Redesigning a minibinder against a bacterial RelE/ParE family toxin

A site built from both helices and strands poses a mixed chemical problem: nonpolar side chains, backbone hydrogen-bonding groups and charges of both signs lie close together, and a partner has to accommodate whichever it covers. Here that surface belonged to a bacterial RelE/ParE family toxin from a type II toxin-antitoxin system, and the partner was a 63-residue minibinder. All structures and outcomes were computed, and none was confirmed by experiment.

Target sequence: MDSLNSKQAQKVAWVLQLVEELEVVPTTYLKKLVSTDDIWEIRVQVSGSIFRLLGFFDHDNLVILNHGFQKKTQKTPPKEIKIAESRKKDYLQRKPL

Starting binder: MKKKYNFIVYYLYYASKDGGFKMTKKERKVFNEVYDLALQGKKASKKQQKIMIKLLLKAIKQQ

Structure prediction before any mutation:
């Protein structure tokens, strides 16, 4: 169990670094969510699990704000998206620049 | 060079604030340092980045 969770966490870290380093990120890892306040979903698939993280781009910098839904066959619930949007507003209000 | 590890620090900030993720005293000190750097628009050191990735892994495991 712990070794599987460690592999999952290492894959998430790797995908986040990939999204940071590439100018063009494949849609398998990064997708803009329609009808949202420019929220992006990062998808990480490892060992039959899917981890979704919700964020946005502050200029060239990815900012992760919330988790998404972790079940392979279901979309991220609107509640989690709304939380990310609220946190985006909080982030932008408190950012010194 | 121009990329900043903002994506990790803000996830951890909100996970701790609202989600019950707990950090040790040592972990929180590094988190606070990186958070301050992120507010200044500065990149964390390689050592700090490694620690922040370990915190990310810990937070994911606690979901």
């Amino acid at each position: 169990m712990d070794s599987l969770n460690s592999k999952q966490a290492q894959k998430v870290a790797w995908v986040l670094q990939l999204v940071e380093e590439l100018e063009v990120v494949p849609t398998t890892y990064l997708k803009k969510l329609v009808s949202t306040d420019d929220i992006w979903e990062i998808r990480v698939q490892v060992s039959g699990s899917i981890f979704r993280l919700l964020g946005f781009f502050d200029h060239d910098n990815l900012v992760i704000l919330n988790h998404g839904f972790q079940k392979k066959t279901q979309k991220t619930p609107p509640k989690e998206i709304k939380i990310a949007e609220s946190r985006k507003k909080d982030y932008l209000q408190r950012k010194p620049l | 060079m121009k990329k900043k590890y903002n994506f990790i620090v803000y996830y951890l900030y909100y996970a701790s604030k609202d989600g019950g993720f707990k950090m040790t005293k040592k972990e929180r000190k590094v988190f606070n340092e990186v958070y301050d750097l992120a507010l200044q628009g500065k990149k964390a050191s390689k050592k700090q980045q490694k620690i922040m990735i370990k915190l990310l892994l810990k937070a994911i495991k606690q979901q």

Each round altered the current lead, initially the starting binder, and swaps were carried forward only if they improved on it.

1. The Leu39→Met variant was predicted to bind about as well as the current lead. Both side chains, in the binder's second helix, only grazed target Pro96, so the exchange altered little at the interface.

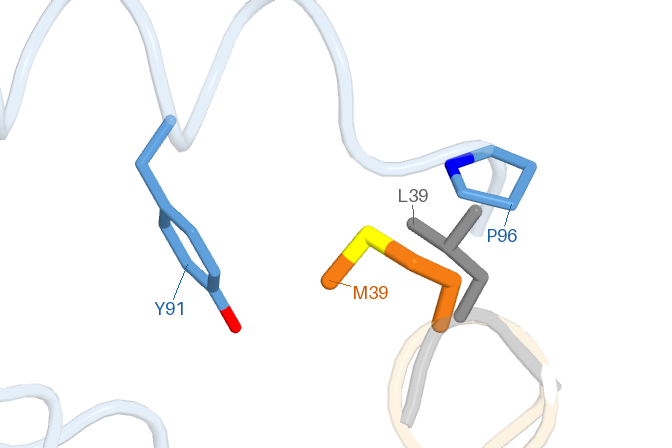
Leu39→Met near target Tyr91 and Pro96, with the old side chain gray, the new one orange and target residues blue. These views use one predicted model apiece and draw its polar contacts as dashes; a bond that most other predictions lack is treated as absent in the text.

2. On this prediction, Tyr14→Asn would make binding weaker. From the binder's first helix, the tyrosine had rested against target Leu65 and Arg87, hydrogen bonding to the Arg87 backbone and to Asp90. The variant could not be placed reliably, but asparagine presumably lacked the reach and ring surface to do the same.

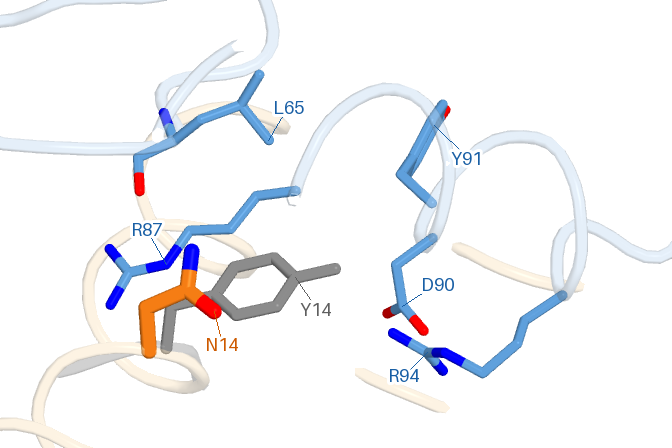
Tyr14→Asn, overlaid on the earlier pose, with target Leu65, Arg87 and Asp90.

3. Asp18→Trp rendered the binder neither more nor less potent in the model. This first-helix position traded a salt bridge with target Arg87 for packing against Arg87 and Asp90. The binder shifted, its Tyr10 gaining a hydrogen bond to target Tyr91 while its Tyr11 lost backbone pairing with target Ile64. Gains and losses may have cancelled, and Asp18 stayed.

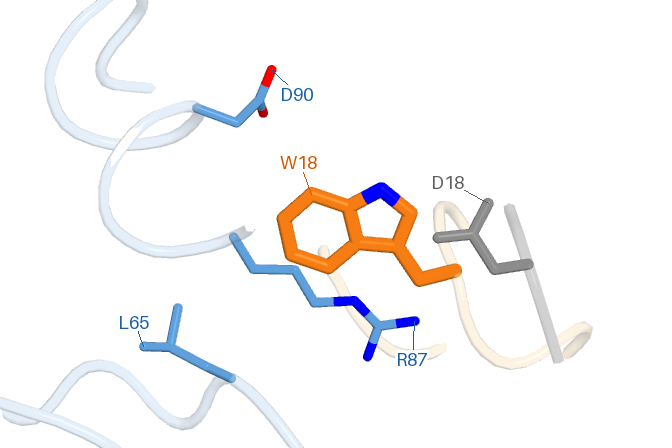
Asp18→Trp beside target Leu65, Arg87 and Asp90.

4. Predicted affinity following Leu56→Lys fell sharply relative to the current lead. The leucine, in the binder's third helix, had made only light contact with target Val12 and Leu16, and the variant had no dependable pose. A charge facing that nonpolar surface was probably costly, although disruption of the binder's own fold was also possible.

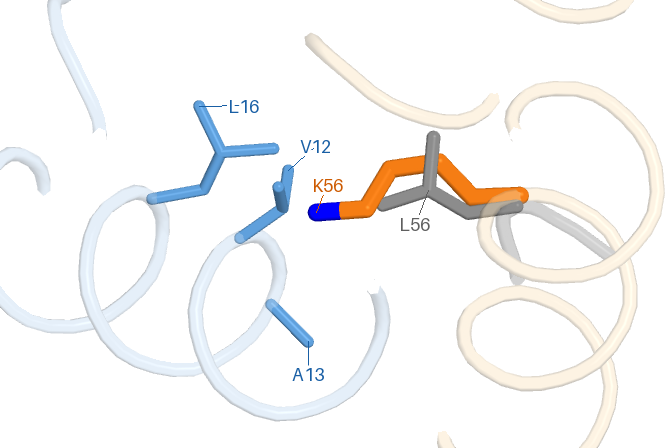
Leu56→Lys, overlaid on the earlier pose, with target Val12, Ala13 and Leu16.

5. Once Lys4→Ser + Tyr14→Lys were in the sequence, computed affinity was much lower. Binder Lys4, in the N-terminal loop, had held no persistent contact, whereas Tyr14 had engaged target Leu65, Arg87 and Asp90. Losing the ring was the likelier cause, but the variant's placement was uncertain and neither swap was tested alone.

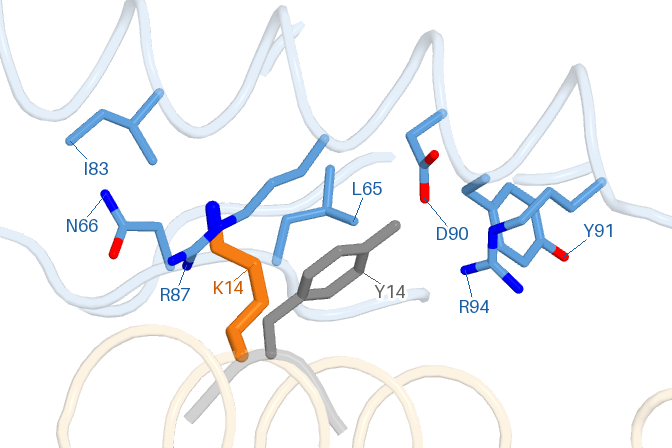
Tyr14→Lys, overlaid on the earlier pose, with target Leu65, Arg87, Asp90 and Tyr91.

6. The Lys4→Glu variant and the current lead were predicted to bind about equally. Neither residue engaged the target consistently, which may be why reversing the charge mattered little in this pose. Binder Tyr10 picked up a contact with target Pro96, but the swap was not kept.

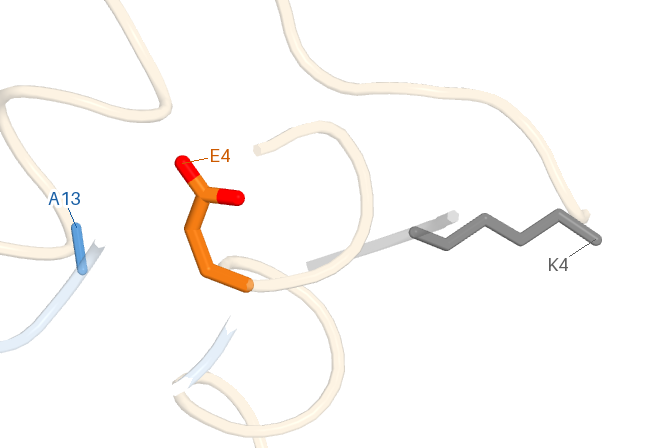
Lys4→Glu near target Ala13, with the old binder superimposed on the new pose.

7. By the model's account, Met1→Arg would make binding much stronger, and the variant became the current lead. Neither residue at the binder's N-terminus held a lasting contact with the target. Farther away, binder Ile53 gained packing against target Val12, but the contacts did not explain so large an effect.

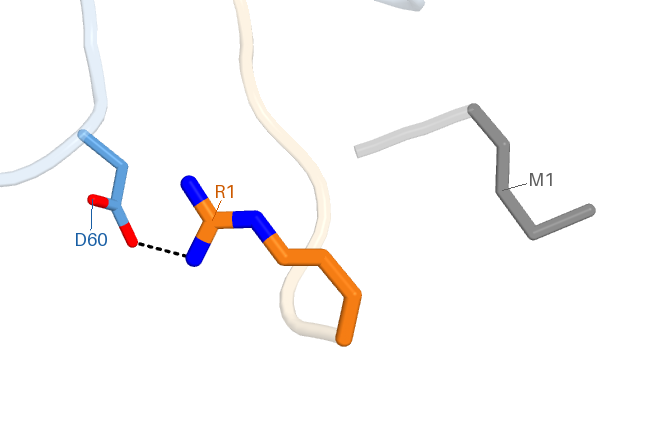
Met1→Arg near target Asp60, with the old binder superimposed on the new pose.

8. Phe7→Trp left the binder with lower predicted potency. In the current lead, this strand residue lay against target Asn61 and paired its backbone with target Leu62 and Ile64. Tryptophan contacted target Leu16, Leu62 and Ile64 but gave up the Leu62 pairing, and binder Tyr11 lost contact with target Leu65. The bulkier ring may have fitted only at the expense of strand alignment.

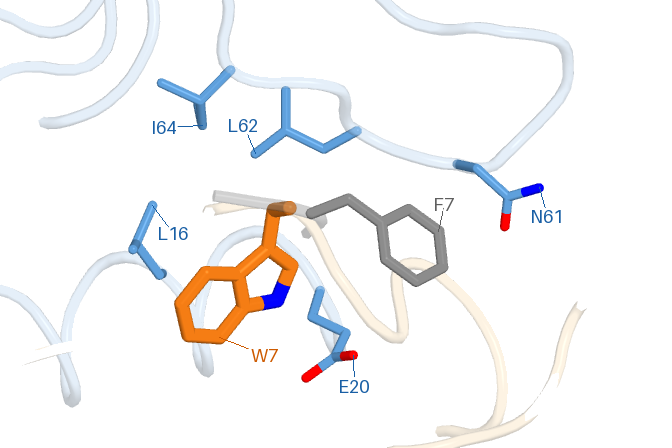
Phe7→Trp among target Leu16, Asn61, Leu62 and Ile64.

9. Modelled affinity decreased greatly following Tyr14→Val + Ile53→Tyr. Valine kept a contact with target Arg87 but none of the tyrosine's hydrogen bonds. In the third helix, isoleucine had covered target Ala9, Val12 and Ala13, while its replacement met only Ala13. The binder moved, and its Phe7 lost backbone pairing with target Ile64. Either swap could have contributed.

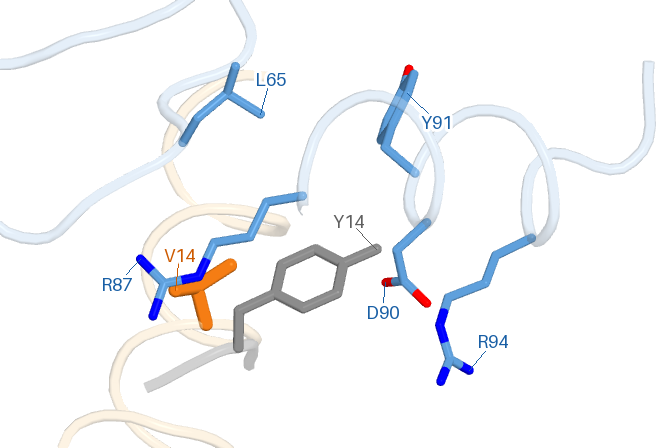
Tyr14→Val with target Leu65, Arg87, Asp90 and Tyr91.

10. With Tyr14→Pro + Lys54→Arg in place, expected affinity was far lower. Neither new residue held on to the target, although the third-helix Lys54 had only brushed target Ala9 to begin with. The pose changed, and binder Leu57 parted from target Phe51. Proline removed the tyrosine's interactions and may also have distorted the first helix, but its share was not isolated.

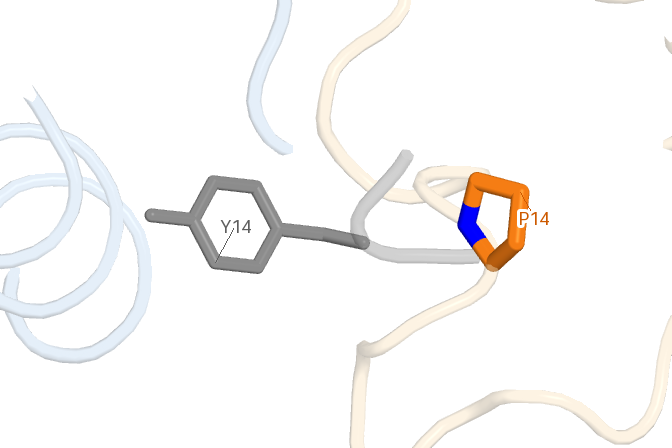
Tyr14→Pro, with the old binder superimposed on the new pose and no target residue near enough to draw.

11. Against the current lead, the Phe7→Ile variant was predicted to bind tighter, and it took over. Isoleucine abandoned the backbone pairing with target Leu62 and Ile64 and settled among target Leu16, Val19, Glu20, Val63 and Leu65, with a backbone hydrogen bond to Glu20. As the binder shifted, its Tyr5 gained contacts with target Glu20, Phe57 and Asp60, while its Tyr11 let go of target Ile64. A branched aliphatic side chain apparently suited this largely nonpolar patch well enough to offset the losses.

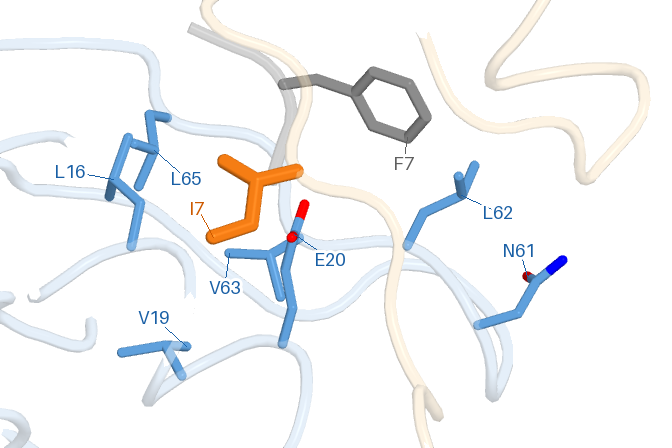
Phe7→Ile among target Leu16, Val19, Glu20, Val63 and Leu65.

12. On this prediction, Lys54→Glu would make binding no different. The lysine had no regular partner on the target, and glutamate merely skimmed target Ala9. This third-helix position seemed peripheral, and lysine was retained.

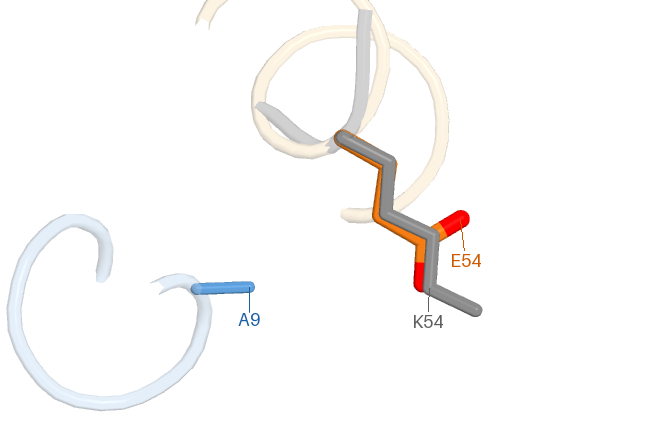
Lys54→Glu beside target Ala9.

13. Lys61→Ser left the binder's modelled potency essentially as it was. Near the end of the third helix, lysine had hydrogen bonded to target Asn5 and Gln8. Serine did not, and binder Ile60 also lost contact with target Gln70. Such hydrogen bonds probably earned little in competition with water, though Lys61 stayed.

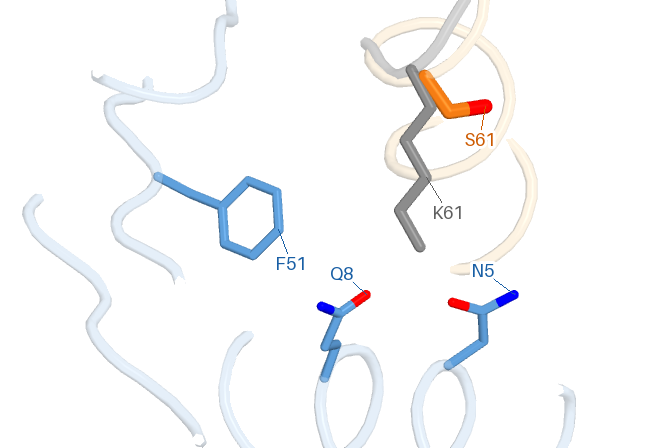
Lys61→Ser with target Asn5, Gln8 and Phe51.

14. Predicted affinity increased following Asn6→Ile + Ile7→Tyr, and both swaps were carried forward. Binder Asn6 had paired its backbone with target Asn61 and Val63. The new Ile6 instead nestled among target Leu16, Val19, Glu20, Ile42, Leu62 and Ile64, taking over much of the former role of binder Ile7. Tyr7 lay against target Asn61 and restored backbone pairing with Leu62 and Ile64. In the shifted pose, binder Lys4 reached target Val19 and Glu20, while binder Tyr5 left target Phe57 and Asp60. The strand seemed now to combine nonpolar burial with backbone pairing, although neither swap could be credited alone.

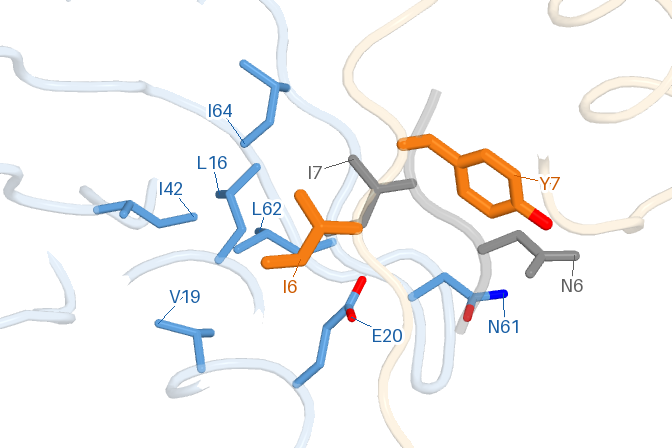
Asn6→Ile + Ile7→Tyr among target Leu16, Val19, Ile42, Asn61, Leu62 and Ile64, with the old binder superimposed on the new pose.

15. Once Tyr14→His was introduced, computed affinity was lower. Tyrosine had contacted target Leu65, Arg87 and Asp90, with hydrogen bonds to Asp90 and the backbones of Arg87 and Tyr91. Histidine retained only the packing against target Arg87. Aromatic character alone appeared insufficient without the tyrosine's length and hydroxyl.

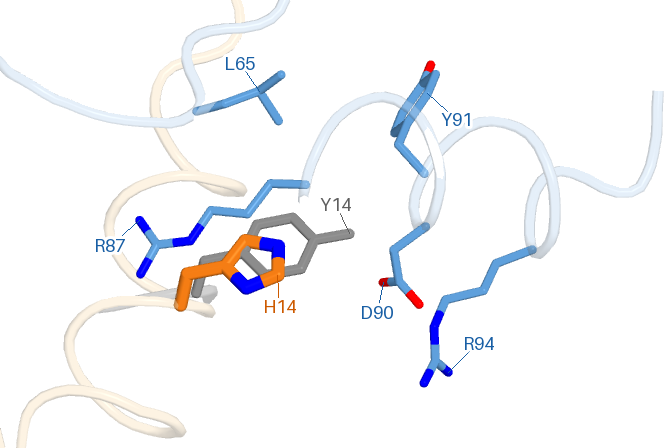
Tyr14→His with target Leu65, Arg87, Asp90 and Tyr91.

16. The Ile6→Lys + Asp18→Trp variant was predicted to bind far more weakly than the current lead. Lysine vacated the nonpolar patch and just reached target Glu20, while tryptophan put nothing in place of the salt bridge to target Arg87. The pose shifted, and binder Lys4 lost its hydrogen bonds to the backbones of target Val19 and Leu22. Because Asp18→Trp had been neutral in round 3, the lysine was the likelier culprit, though that comparison involved an earlier lead.

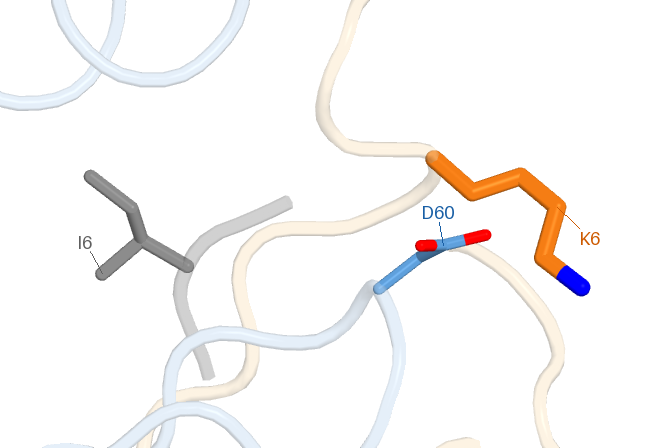
Ile6→Lys near target Asp60, with the old binder superimposed on the new pose.

17. According to the model, Lys2→Ile would make no real difference to binding. Isoleucine gave this previously unengaged loop position a contact with target Asp60. A hydrocarbon beside a carboxylate presumably offered little, and the swap was dropped.

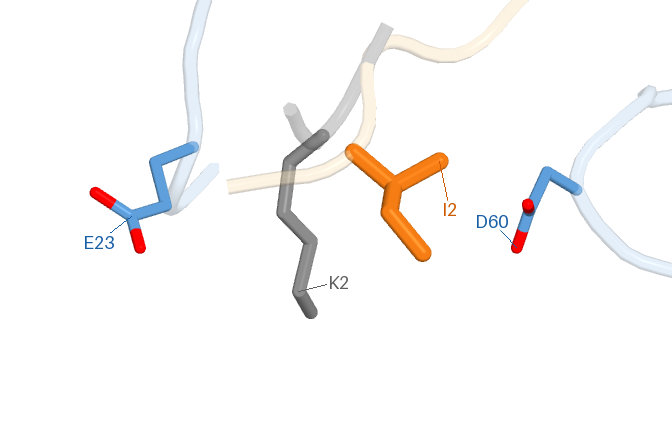
Lys2→Ile near target Glu23 and Asp60.

18. Tyr11→Arg rendered the binder much less potent in the prediction. At this first-helix position, arginine preserved the backbone pairing with target Ile64, the contacts from Ile64 through His67 and the hydrogen bond to His67. However, it brought a positive charge close to target Arg87, and binder Ile6 and Tyr14 lost contact with target Ile42 and Leu65, respectively. Repulsion and looser packing plausibly outweighed gains such as a hydrogen bond from binder Gln49 to target Glu20.

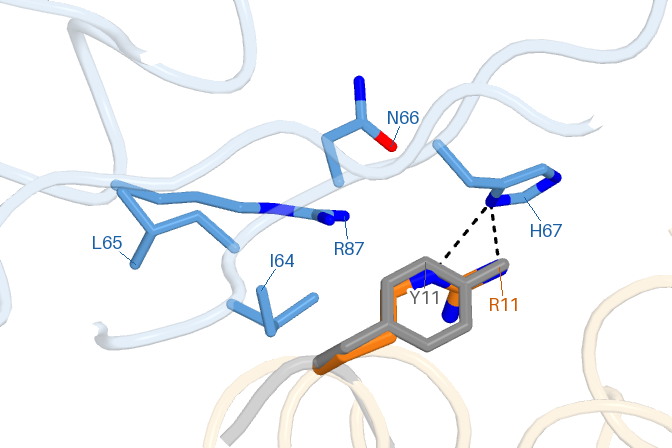
Tyr11→Arg with target Ile64, Leu65, Asn66, His67 and Arg87.

19. Expected affinity was maintained following Tyr13→His. The first-helix tyrosine had hydrogen bonded to target Arg94, whereas histidine found no stable partner. That bond appeared dispensable, and the current lead stood.

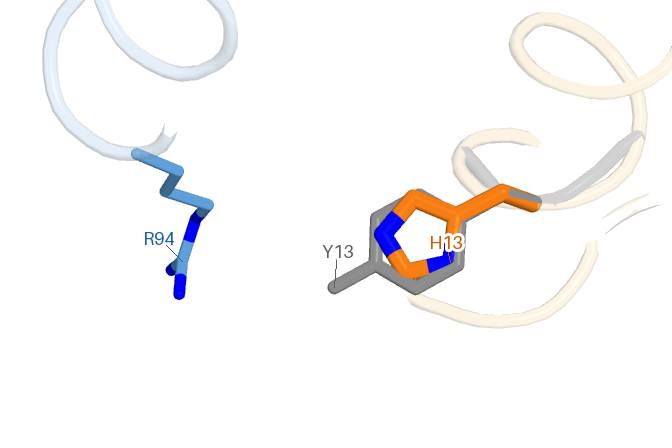
Tyr13→His beside target Arg94.

The best design was the one from round 14, which differed from the start by Met1→Arg + Asn6→Ile + Phe7→Tyr. It was predicted to bind far better than the starting binder, with a confidently modelled interface.

Final binder: RKKKYIYIVYYLYYASKDGGFKMTKKERKVFNEVYDLALQGKKASKKQQKIMIKLLLKAIKQQ

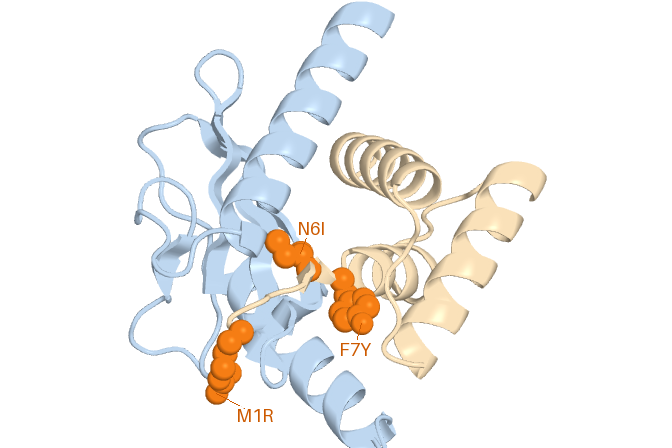
The final complex, with the target pale blue, the binder pale orange and side chains that differ from the start as orange spheres.

Taken together, the predictions favored a binder that paired with the backbone of target Leu62 and Ile64 while filling the neighboring nonpolar patch around target Leu16, Val19 and Ile42. Binder Tyr5, Tyr7 and Tyr11 supplied the pairing, and a branched aliphatic residue, Ile6, filled the patch. At binder position 14 they favored tyrosine, with its ring against target Leu65 and Arg87 and a hydrogen bond to Asp90; every variant that replaced it fared worse. In the binder's third helix, nonpolar Ile53, Leu56, Leu57 and Ile60 covered a surface that included target Ala9, Val12, Phe51 and Leu53. Arginine was also favored at binder position 1, for reasons the contacts left unclear.

The predictions argued against lysine at binder position 56 and probably at 6, against arginine at 11 beside target Arg87, and against tryptophan at 7. They were indifferent to the single swaps tried at binder positions 2, 13, 18, 39, 54 and 61, and at 4 before it joined the interface. What they favored most consistently was preserving nonpolar packing and the tyrosines at binder positions 11 and 14, with peripheral polar contacts counting for little.